A binder for this site on a bacterial nucleotidyltransferase family protein has to satisfy a mixed surface: an exposed strand edge lined with hydrophobic side chains, and charged groups nearby that are costly to bury without a partner.

Target sequence: MPTIADVYRALNAMVAEEVVEKYAVCGGTAALFYADTLRTYDIDIFVLLEQKGFLIDIGPVYRWAESRGYEVHREHLLIHSVPVQVLDAGAGLELEAVQDANQLDYDGVPVPVVRPEYLALLYAKAGGRQRIARAVDLVETVDFDKKLTNDLVEKYQLHAAWQKIELAREVE

Starting minibinder: MKEFTKEEVLEIAKKLAKKGYPVLIKIKIKGDKKPYEIFVSKESLLIKPKDADGYIDLSDHLLN

Predicted starting complex, target first:
């Protein structure tokens, strides 16, 4: 029976075959690598994708998935029956999150995972009560690199986003 | 950012859907303040405002 590790092996093979340059696990699954939280049903990955004007070419990933016999369902790939959503990381904070991802281990498989500092800021930037709560949980559970966090806030003008996290921490 | 009418977006989506492999579209629709993210494939037309949690499924528009 296929495992989650088999999904990561497939994604790593996608990179090794040069279908995409890089990916990194993000979203709720990325948070699970760092904190004890509820399991999500999807694996979200950031991918460096080609962009032409307002069009972002996700086709190479979908062609690869179909060539491997993986089903596709709307915005999800079904890799060993696990829904995987590909998100664009072509610019800004998302691009840096992929480039600076941690290389973590999942059952002997190396997995690039977005760092907690980026996850928290990405959650806060996107907003919403659930995302802010997830960002707070990361900040309170993981020892954040304060210099990196401050540098990212300044570089990407995320002061308002960071303030949402700090205000939420003041309220139990 | 380039703005489109809802009708223009649908026309673009129909043309892209015929290509058979998906594309993501990031555009602004006239009259709306936030840009939209649109996933288009042969069988799917999914749209959401930026930062929304989920897509609104408009795939039926591809059948006609």
């Amino acid at each position: 029976m296929p495992t989650i590790a088999d999904v990561y092996r497939a994604l790593n093979a996608m990179v090794a075959e040069e279908v995409v340059e890089k990916y990194a696990v993000c979203g709720g699954t990325a948070a699970l690598f760092y904190a004890d939280t509820l399991r999500t049903y999807d694996i979200d990955i950031f991918v460096l994708l080609e962009q032409k004007g307002f069009l972002i070419d996700i086709g190479p990933v979908y062609r690869w998935a179909e060539s491997r016999g993986y089903e596709v369902h709307r915005e999800h790939l079904l890799i060993h029956s696990v829904p995987v959503q590909v998100l664009d990381a072509g610019a800004g904070l998302e691009l840096e999150a992929v480039q600076d991802a941690n290389q973590l281990d999942y059952d002997g498989v190396p997995v690039p995972v977005v760092r907690p500092e980026y996850l928290a800021l990405l959650y806060a930037k996107a907003g919403g009560r659930q995302r802010i709560a997830r960002a707070v949980d990361l900040v309170e559970t993981v020892d954040f690199d304060k210099k990196l966090t401050n540098d990212l806030v300044e570089k990407y003008q995320l002061h308002a986003a960071w303030q949402k996290i700090e205000l939420a921490r003041e309220v139990e | 950012m380039k703005e489109f009418t809802k009708e223009e977006v649908l026309e673009i989506a129909k043309k892209l859907a015929k290509k058979g492999y998906p594309v993501l579209i990031k555009i602004k629709i006239k009259g709306d303040k936030k840009p939209y993210e649109i996933f288009v494939s042969k069988e799917s037309l999914l749209i959401k405002p930026k930062d929304a949690d989920g897509y609104i499924d408009l795939s039926d528009h591809l059948l006609n």

Structures and outcomes are all computed, with each statement about binding resting on a prediction for the interface.

At the start, the binder's first strand pairs with the backbone of target Phe54 and Ile56, while other segments reach target Tyr62, Arg74, Glu75 and Arg131. Each variant alters the reference, the best binder so far, and replaces it only by improving on it.

The first variant changes Lys2 to Glu, at a loop position with no steady target contact. Once this is introduced, the predicted interaction strengthens, and Glu2 is carried forward. It packs on target Phe54, perhaps through its methylene groups; no salt bridge appears to explain a preference for negative charge.

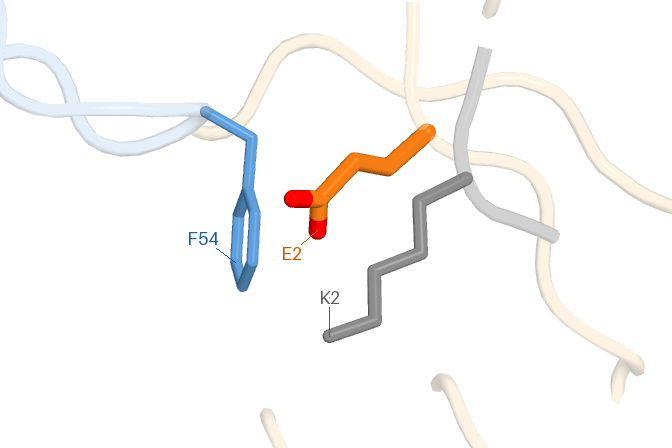
Lys2 to Glu beside target Phe54, with the old side chain gray, the new one orange and target residues blue. In every panel, a dashed line is a polar contact in that particular model; some don't hold up in repeat predictions, and the text doesn't count them.

Loop residue Asp51, which packs on target Ala126 and makes a backbone hydrogen bond to target Arg131, is changed to Val. Once this change is made, the modelled interaction is severely undermined. No reliable bound arrangement emerges, so the cause is uncertain, but a branched hydrophobe may distort the loop.

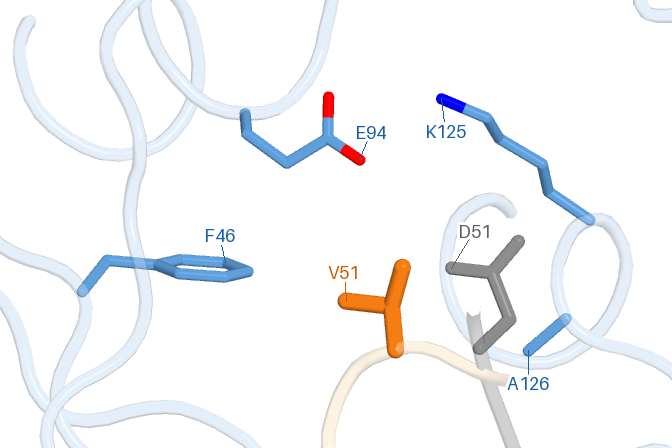
Asp51 to Val, with target Phe46, Glu94, Lys125 and Ala126.

One variant combines Leu16 to Ile and Leu46 to Met. Helical Leu16 rests on target Leu55, and Leu46, in the third strand, on target Arg74 and Glu75. This sequence is predicted to bind more loosely. Ile16 only grazes Leu55 and Met46 keeps just Arg74, so poorer packing at either position could be responsible.

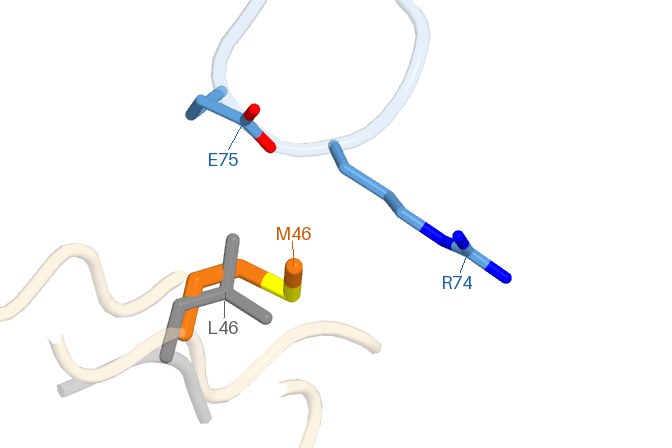
Leu46 to Met, with target Arg74 and Glu75.

Tyr21, a loop residue lying against target Arg63, is changed to Glu. With Glu in place, the predicted interaction persists essentially unaltered. Glu21 keeps the packing and adds a salt bridge to Arg63, but binder Pro22 loses target Ile58, possibly offsetting the gain.

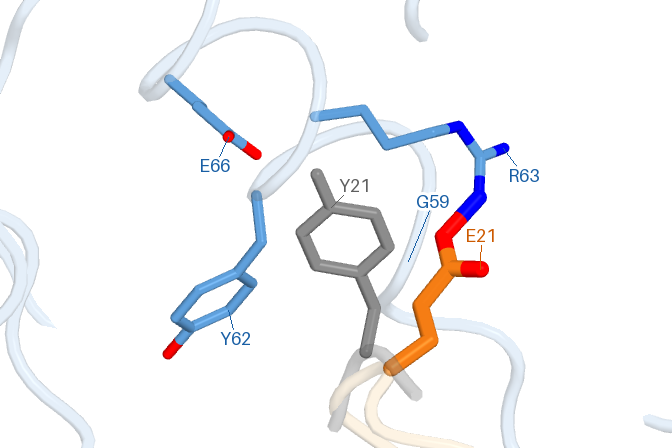
Tyr21 to Glu, with target Gly59, Tyr62, Arg63 and Glu66.

Leu16 to Tyr places a ring at the helix position facing target Leu55. Once it is made, the modelled interaction is undermined. Tyr16 still touches Leu55, suggesting that shape matters more than contact alone.

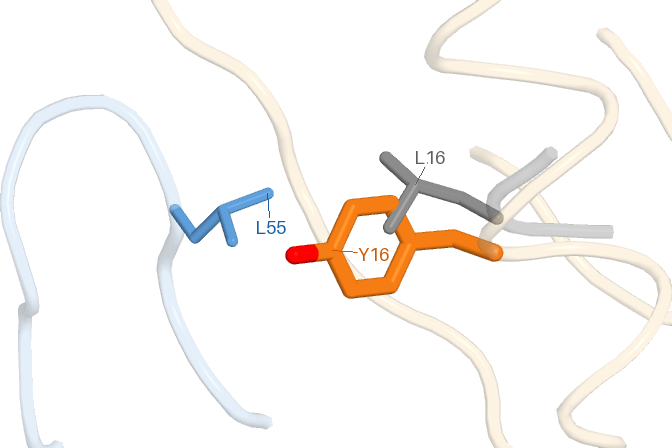
Leu16 to Tyr, with target Leu55.

Asp53 to Glu and Gly54 to Lys come together in one binder loop, where Asp53 forms a salt bridge with target Arg131 and Gly54 has no steady partner. The resulting sequence is predicted to bind more tightly, and both changes enter the reference. Glu53 keeps the bridge and also packs on Arg131, plausibly through its extra reach. Lys54 makes no lasting contact but could affect the loop, so the credit cannot be divided.

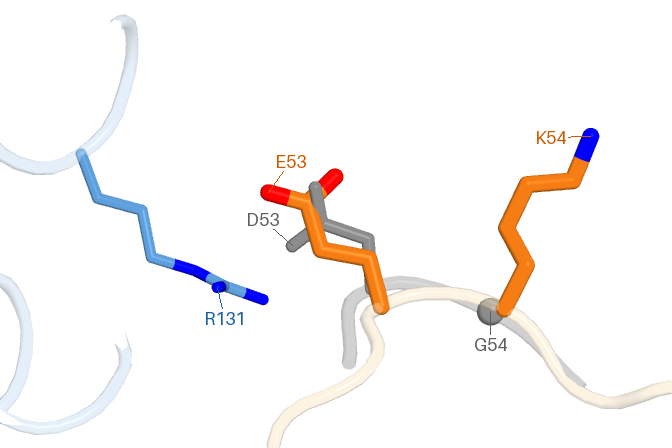
Asp53 to Glu and Gly54 to Lys, with target Arg131.

Tyr21 to Lys puts a positive charge where the ring meets target Arg63. Once it is introduced, the computed interaction weakens. Lys21 finds no steady partner, and binder Pro22 loses its backbone hydrogen bond to target Gly59. Repulsion by Arg63 would explain why Glu is tolerated here and Lys is not.

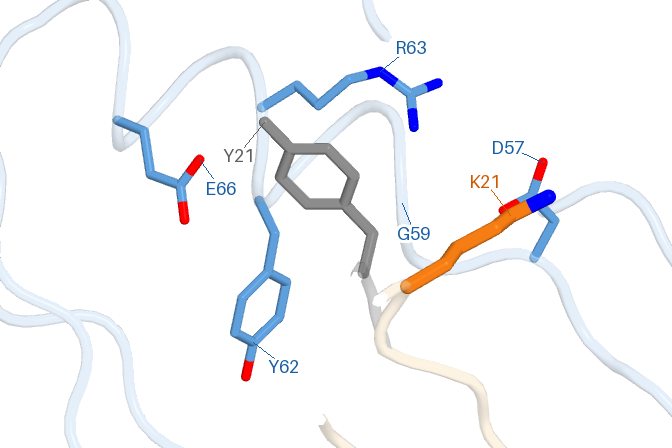
Tyr21 to Lys, with target Asp57, Gly59, Tyr62, Arg63 and Glu66.

Leu24 to His alters a first-strand residue that pairs with the backbone of target Ile56 and packs on target Ile56 and Ile58. The change greatly undermines the predicted interaction. His24 retains the pairing and the Ile58 contact and hydrogen bonds to target Asp88, but binder positions 24 and 26 stop packing on Ile56, and positions 12 and 25 on target Phe54. Despite gains around Ile58, a polar ring seems to unsettle this hydrophobic patch.

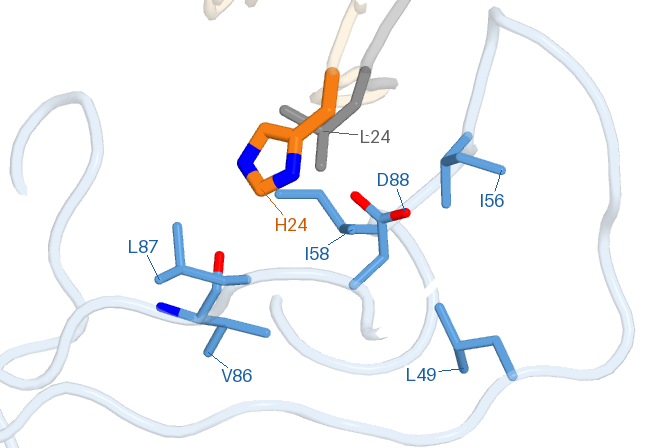
Leu24 to His, with target Leu49, Ile56, Ile58, Val86, Leu87 and Asp88.

In the same strand, Val23 lightly brushes target Ile56 and Ile58 and is changed to Ser. This sequence is expected to bind more loosely. Ser23 has no steady contact, binder Pro22 loses its bond to target Gly59, and binder Ile25 leaves target Leu55. Valine, which favors strands, probably holds its neighbors in position.

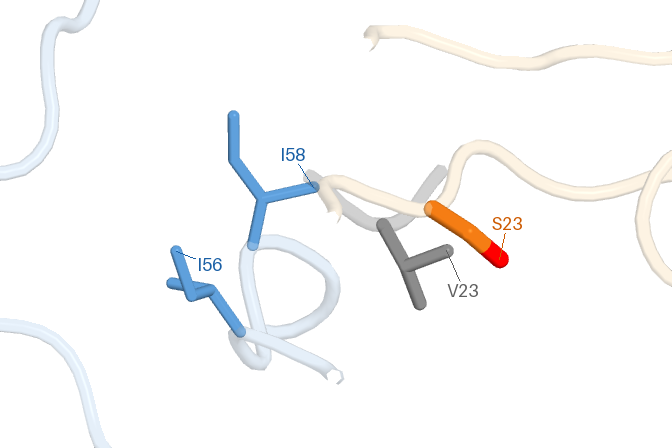
Val23 to Ser, with target Ile56 and Ile58.

Tyr55 to Phe removes the hydroxyl from a binder loop residue resting on target Glu75. Once it is introduced, the predicted interaction weakens. Phe55 packs on Glu75 too, so the contacts leave the loss unexplained, although a hydroxyl may suit these polar surroundings.

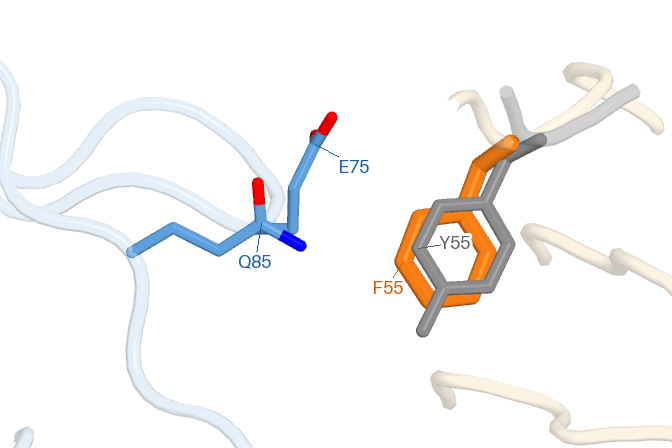
Tyr55 to Phe, with target Glu75 and Gln85.

Pro22 to Ile changes the loop residue preceding the first strand, which packs on target Ile58 and Tyr62 and bonds to the backbone of target Gly59. Once it is made, the modelled interaction is strengthened, and Ile22 joins the reference. It keeps those contacts and adds a backbone hydrogen bond with Ile58, although binder Leu24 stops packing on target Ile56. The likely reason is the amide NH, absent in proline, which can extend the strand pairing.

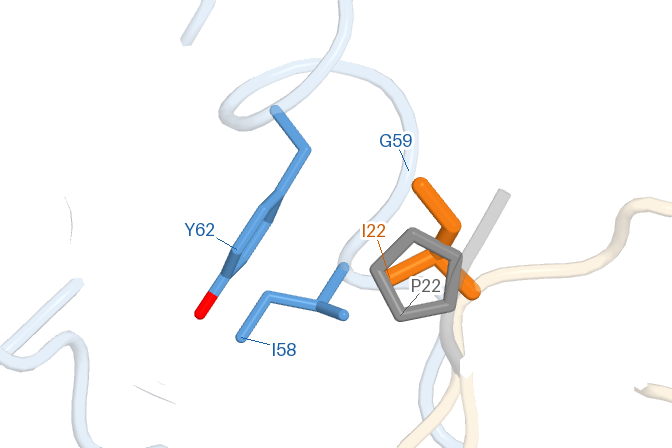
Pro22 to Ile, with target Ile58, Gly59 and Tyr62.

Ile25, packed from the first strand onto target Phe54 and Leu55, is changed to Leu. The sequence is predicted to bind about as tightly as the reference, which keeps Ile. Leu25 holds both contacts, while binder Val23 and Lys26 gain packing on target Leu55 and Asp88, respectively. Either isomer apparently fits.

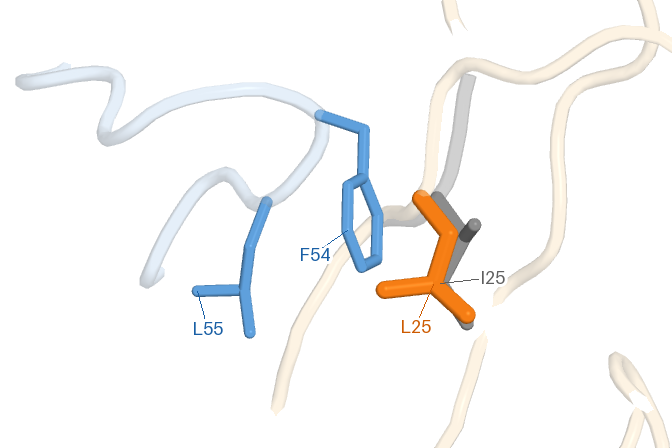
Ile25 to Leu, with target Phe54 and Leu55.

Phe39 to Glu replaces a second-strand ring that lies against target Tyr62, Arg74 and Glu75. Once it is introduced, the computed interaction weakens sharply. The model cannot place this binder with confidence; presumably Glu removes a broad packing surface and brings like charge near Glu75.

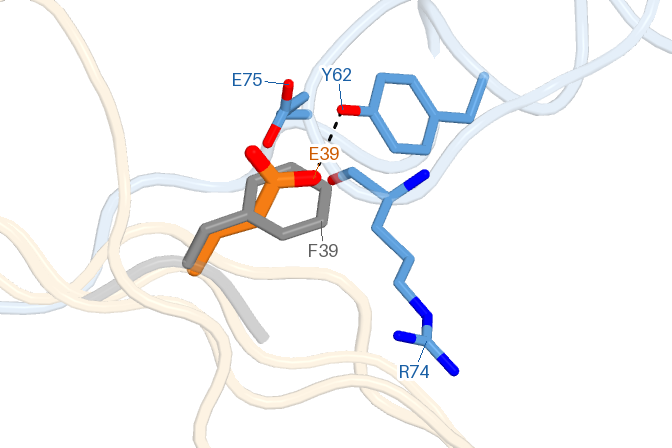
Phe39 to Glu, with target Tyr62, Arg74 and Glu75.

Leu16 to Phe again alters the helix contact with target Leu55. With this change, the predicted interaction is undermined. Phe16 still packs on Leu55, as Tyr did, which points to aromatic bulk rather than the hydroxyl as the difficulty.

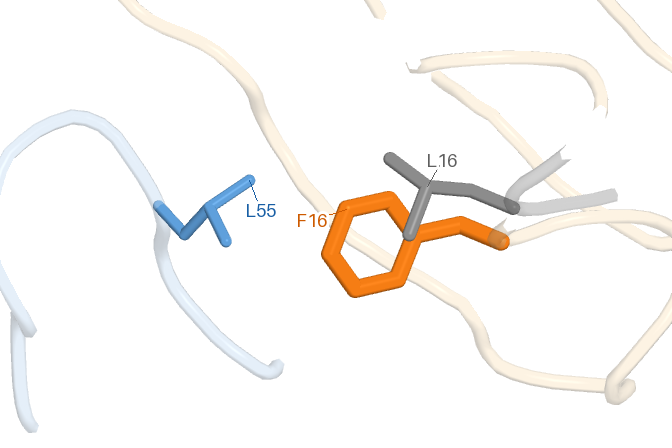
Leu16 to Phe, with target Leu55.

His61, in the second helix and without steady target contact, is changed to Phe. The sequence is expected to bind with roughly unchanged tightness and is not retained. Binder Lys26 gains packing on target Asp88, but Phe61 itself stays clear of the interface, probably explaining the indifference.

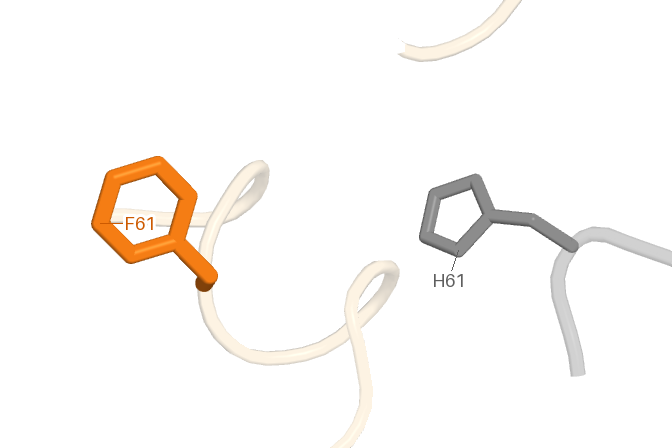
His61 to Phe, with the old binder laid onto the new pose and no target residue near enough to draw.

Ser44 to Gly trims a loop residue that just skims target Arg74. Once it is introduced, the modelled interaction weakens greatly. Gly44 has no steady contact, binder Phe39 loses Arg74, and binder Ile22 no longer packs on target Ile58. Glycine's flexibility may loosen a turn that positions Phe39.

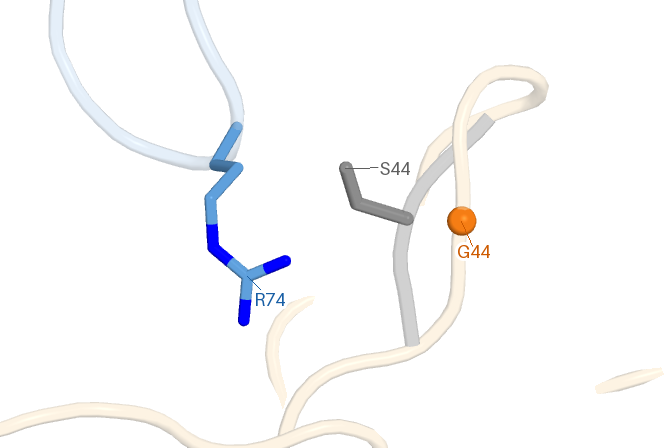
Ser44 to Gly, with target Arg74.

Ile12 to Leu is paired with Ile22 to Asn. Helical Ile12 has no steady contact in the reference, whereas Ile22 bonds to the backbone of target Ile58 and Gly59 and packs on target Ile58 and Tyr62. Once both are made, the predicted interaction is largely preserved, and the reference stands. Asn22 keeps those contacts and Leu12 reaches target Phe54; binder Leu24 regains target Ile56, while binder Leu16 loses target Leu55. This fits a backbone role for position 22, though the changes could compensate for each other.

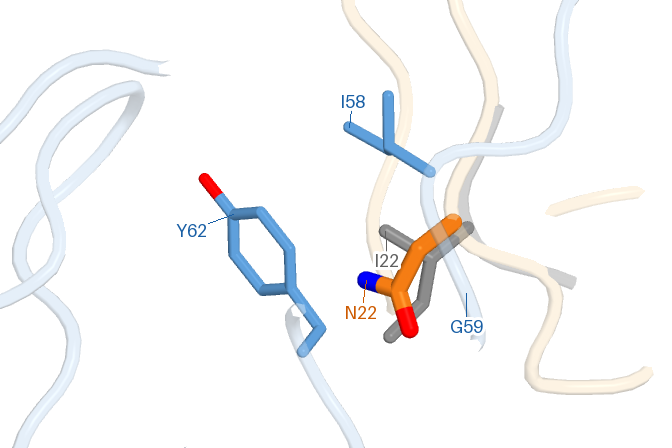
Ile22 to Asn, with target Ile58, Gly59 and Tyr62.

Leu46 to Ile accompanies Glu53 to Gln, altering residues that respectively pack on target Arg74 and Glu75 and form a salt bridge with target Arg131. This sequence is predicted to bind far more loosely. Ile46 keeps both partners, but neutral Gln53 merely grazes Arg131 and other target residues, and binder Phe39 loses Arg74. The missing bridge is a plausible cause, although neither change is isolated.

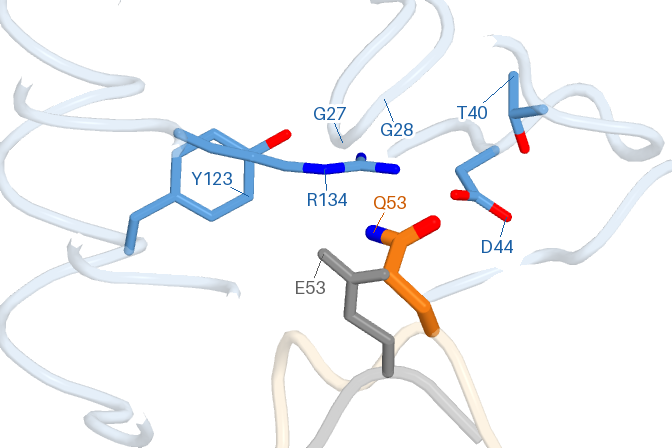
Glu53 to Gln, with the old binder laid onto the new pose, near target Gly27, Gly28, Thr40, Asp44, Tyr123 and Arg134.

The best design carries Lys2 to Glu, Pro22 to Ile, Asp53 to Glu and Gly54 to Lys. Its interface is modelled with confidence and predicted to be far better than that of the start.

Final sequence: MEEFTKEEVLEIAKKLAKKGYIVLIKIKIKGDKKPYEIFVSKESLLIKPKDAEKYIDLSDHLLN

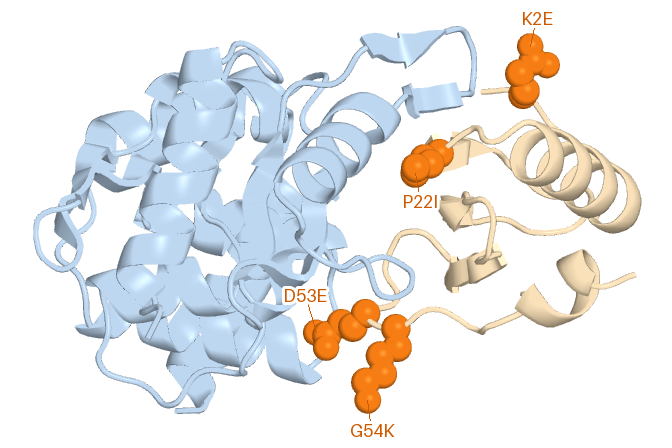
The final complex, target pale blue and binder pale orange, with side chains that differ from the start as orange spheres.

The predictions favor a binder whose residues 22 to 26 pair with the target backbone between Phe54 and Gly59, with a free amide NH at position 22. Aliphatic side chains suit the hydrophobic patch there: Leu16, Val23, Leu24, and Ile or Leu at 25, with Glu2 also covering target Phe54. Against target Tyr62, Arg74 and Glu75, they favor the binder's Phe39 and Tyr55, supported by Ser44 and probably Leu46. Near target Arg131, they favor Asp51 and an acid at 53, best seen as Glu alongside Lys54. They disfavor rings at 16, Lys at 21, Ser at 23, His at 24, Glu at 39, Gly at 44, Val at 51 and loss of the hydroxyl at 55.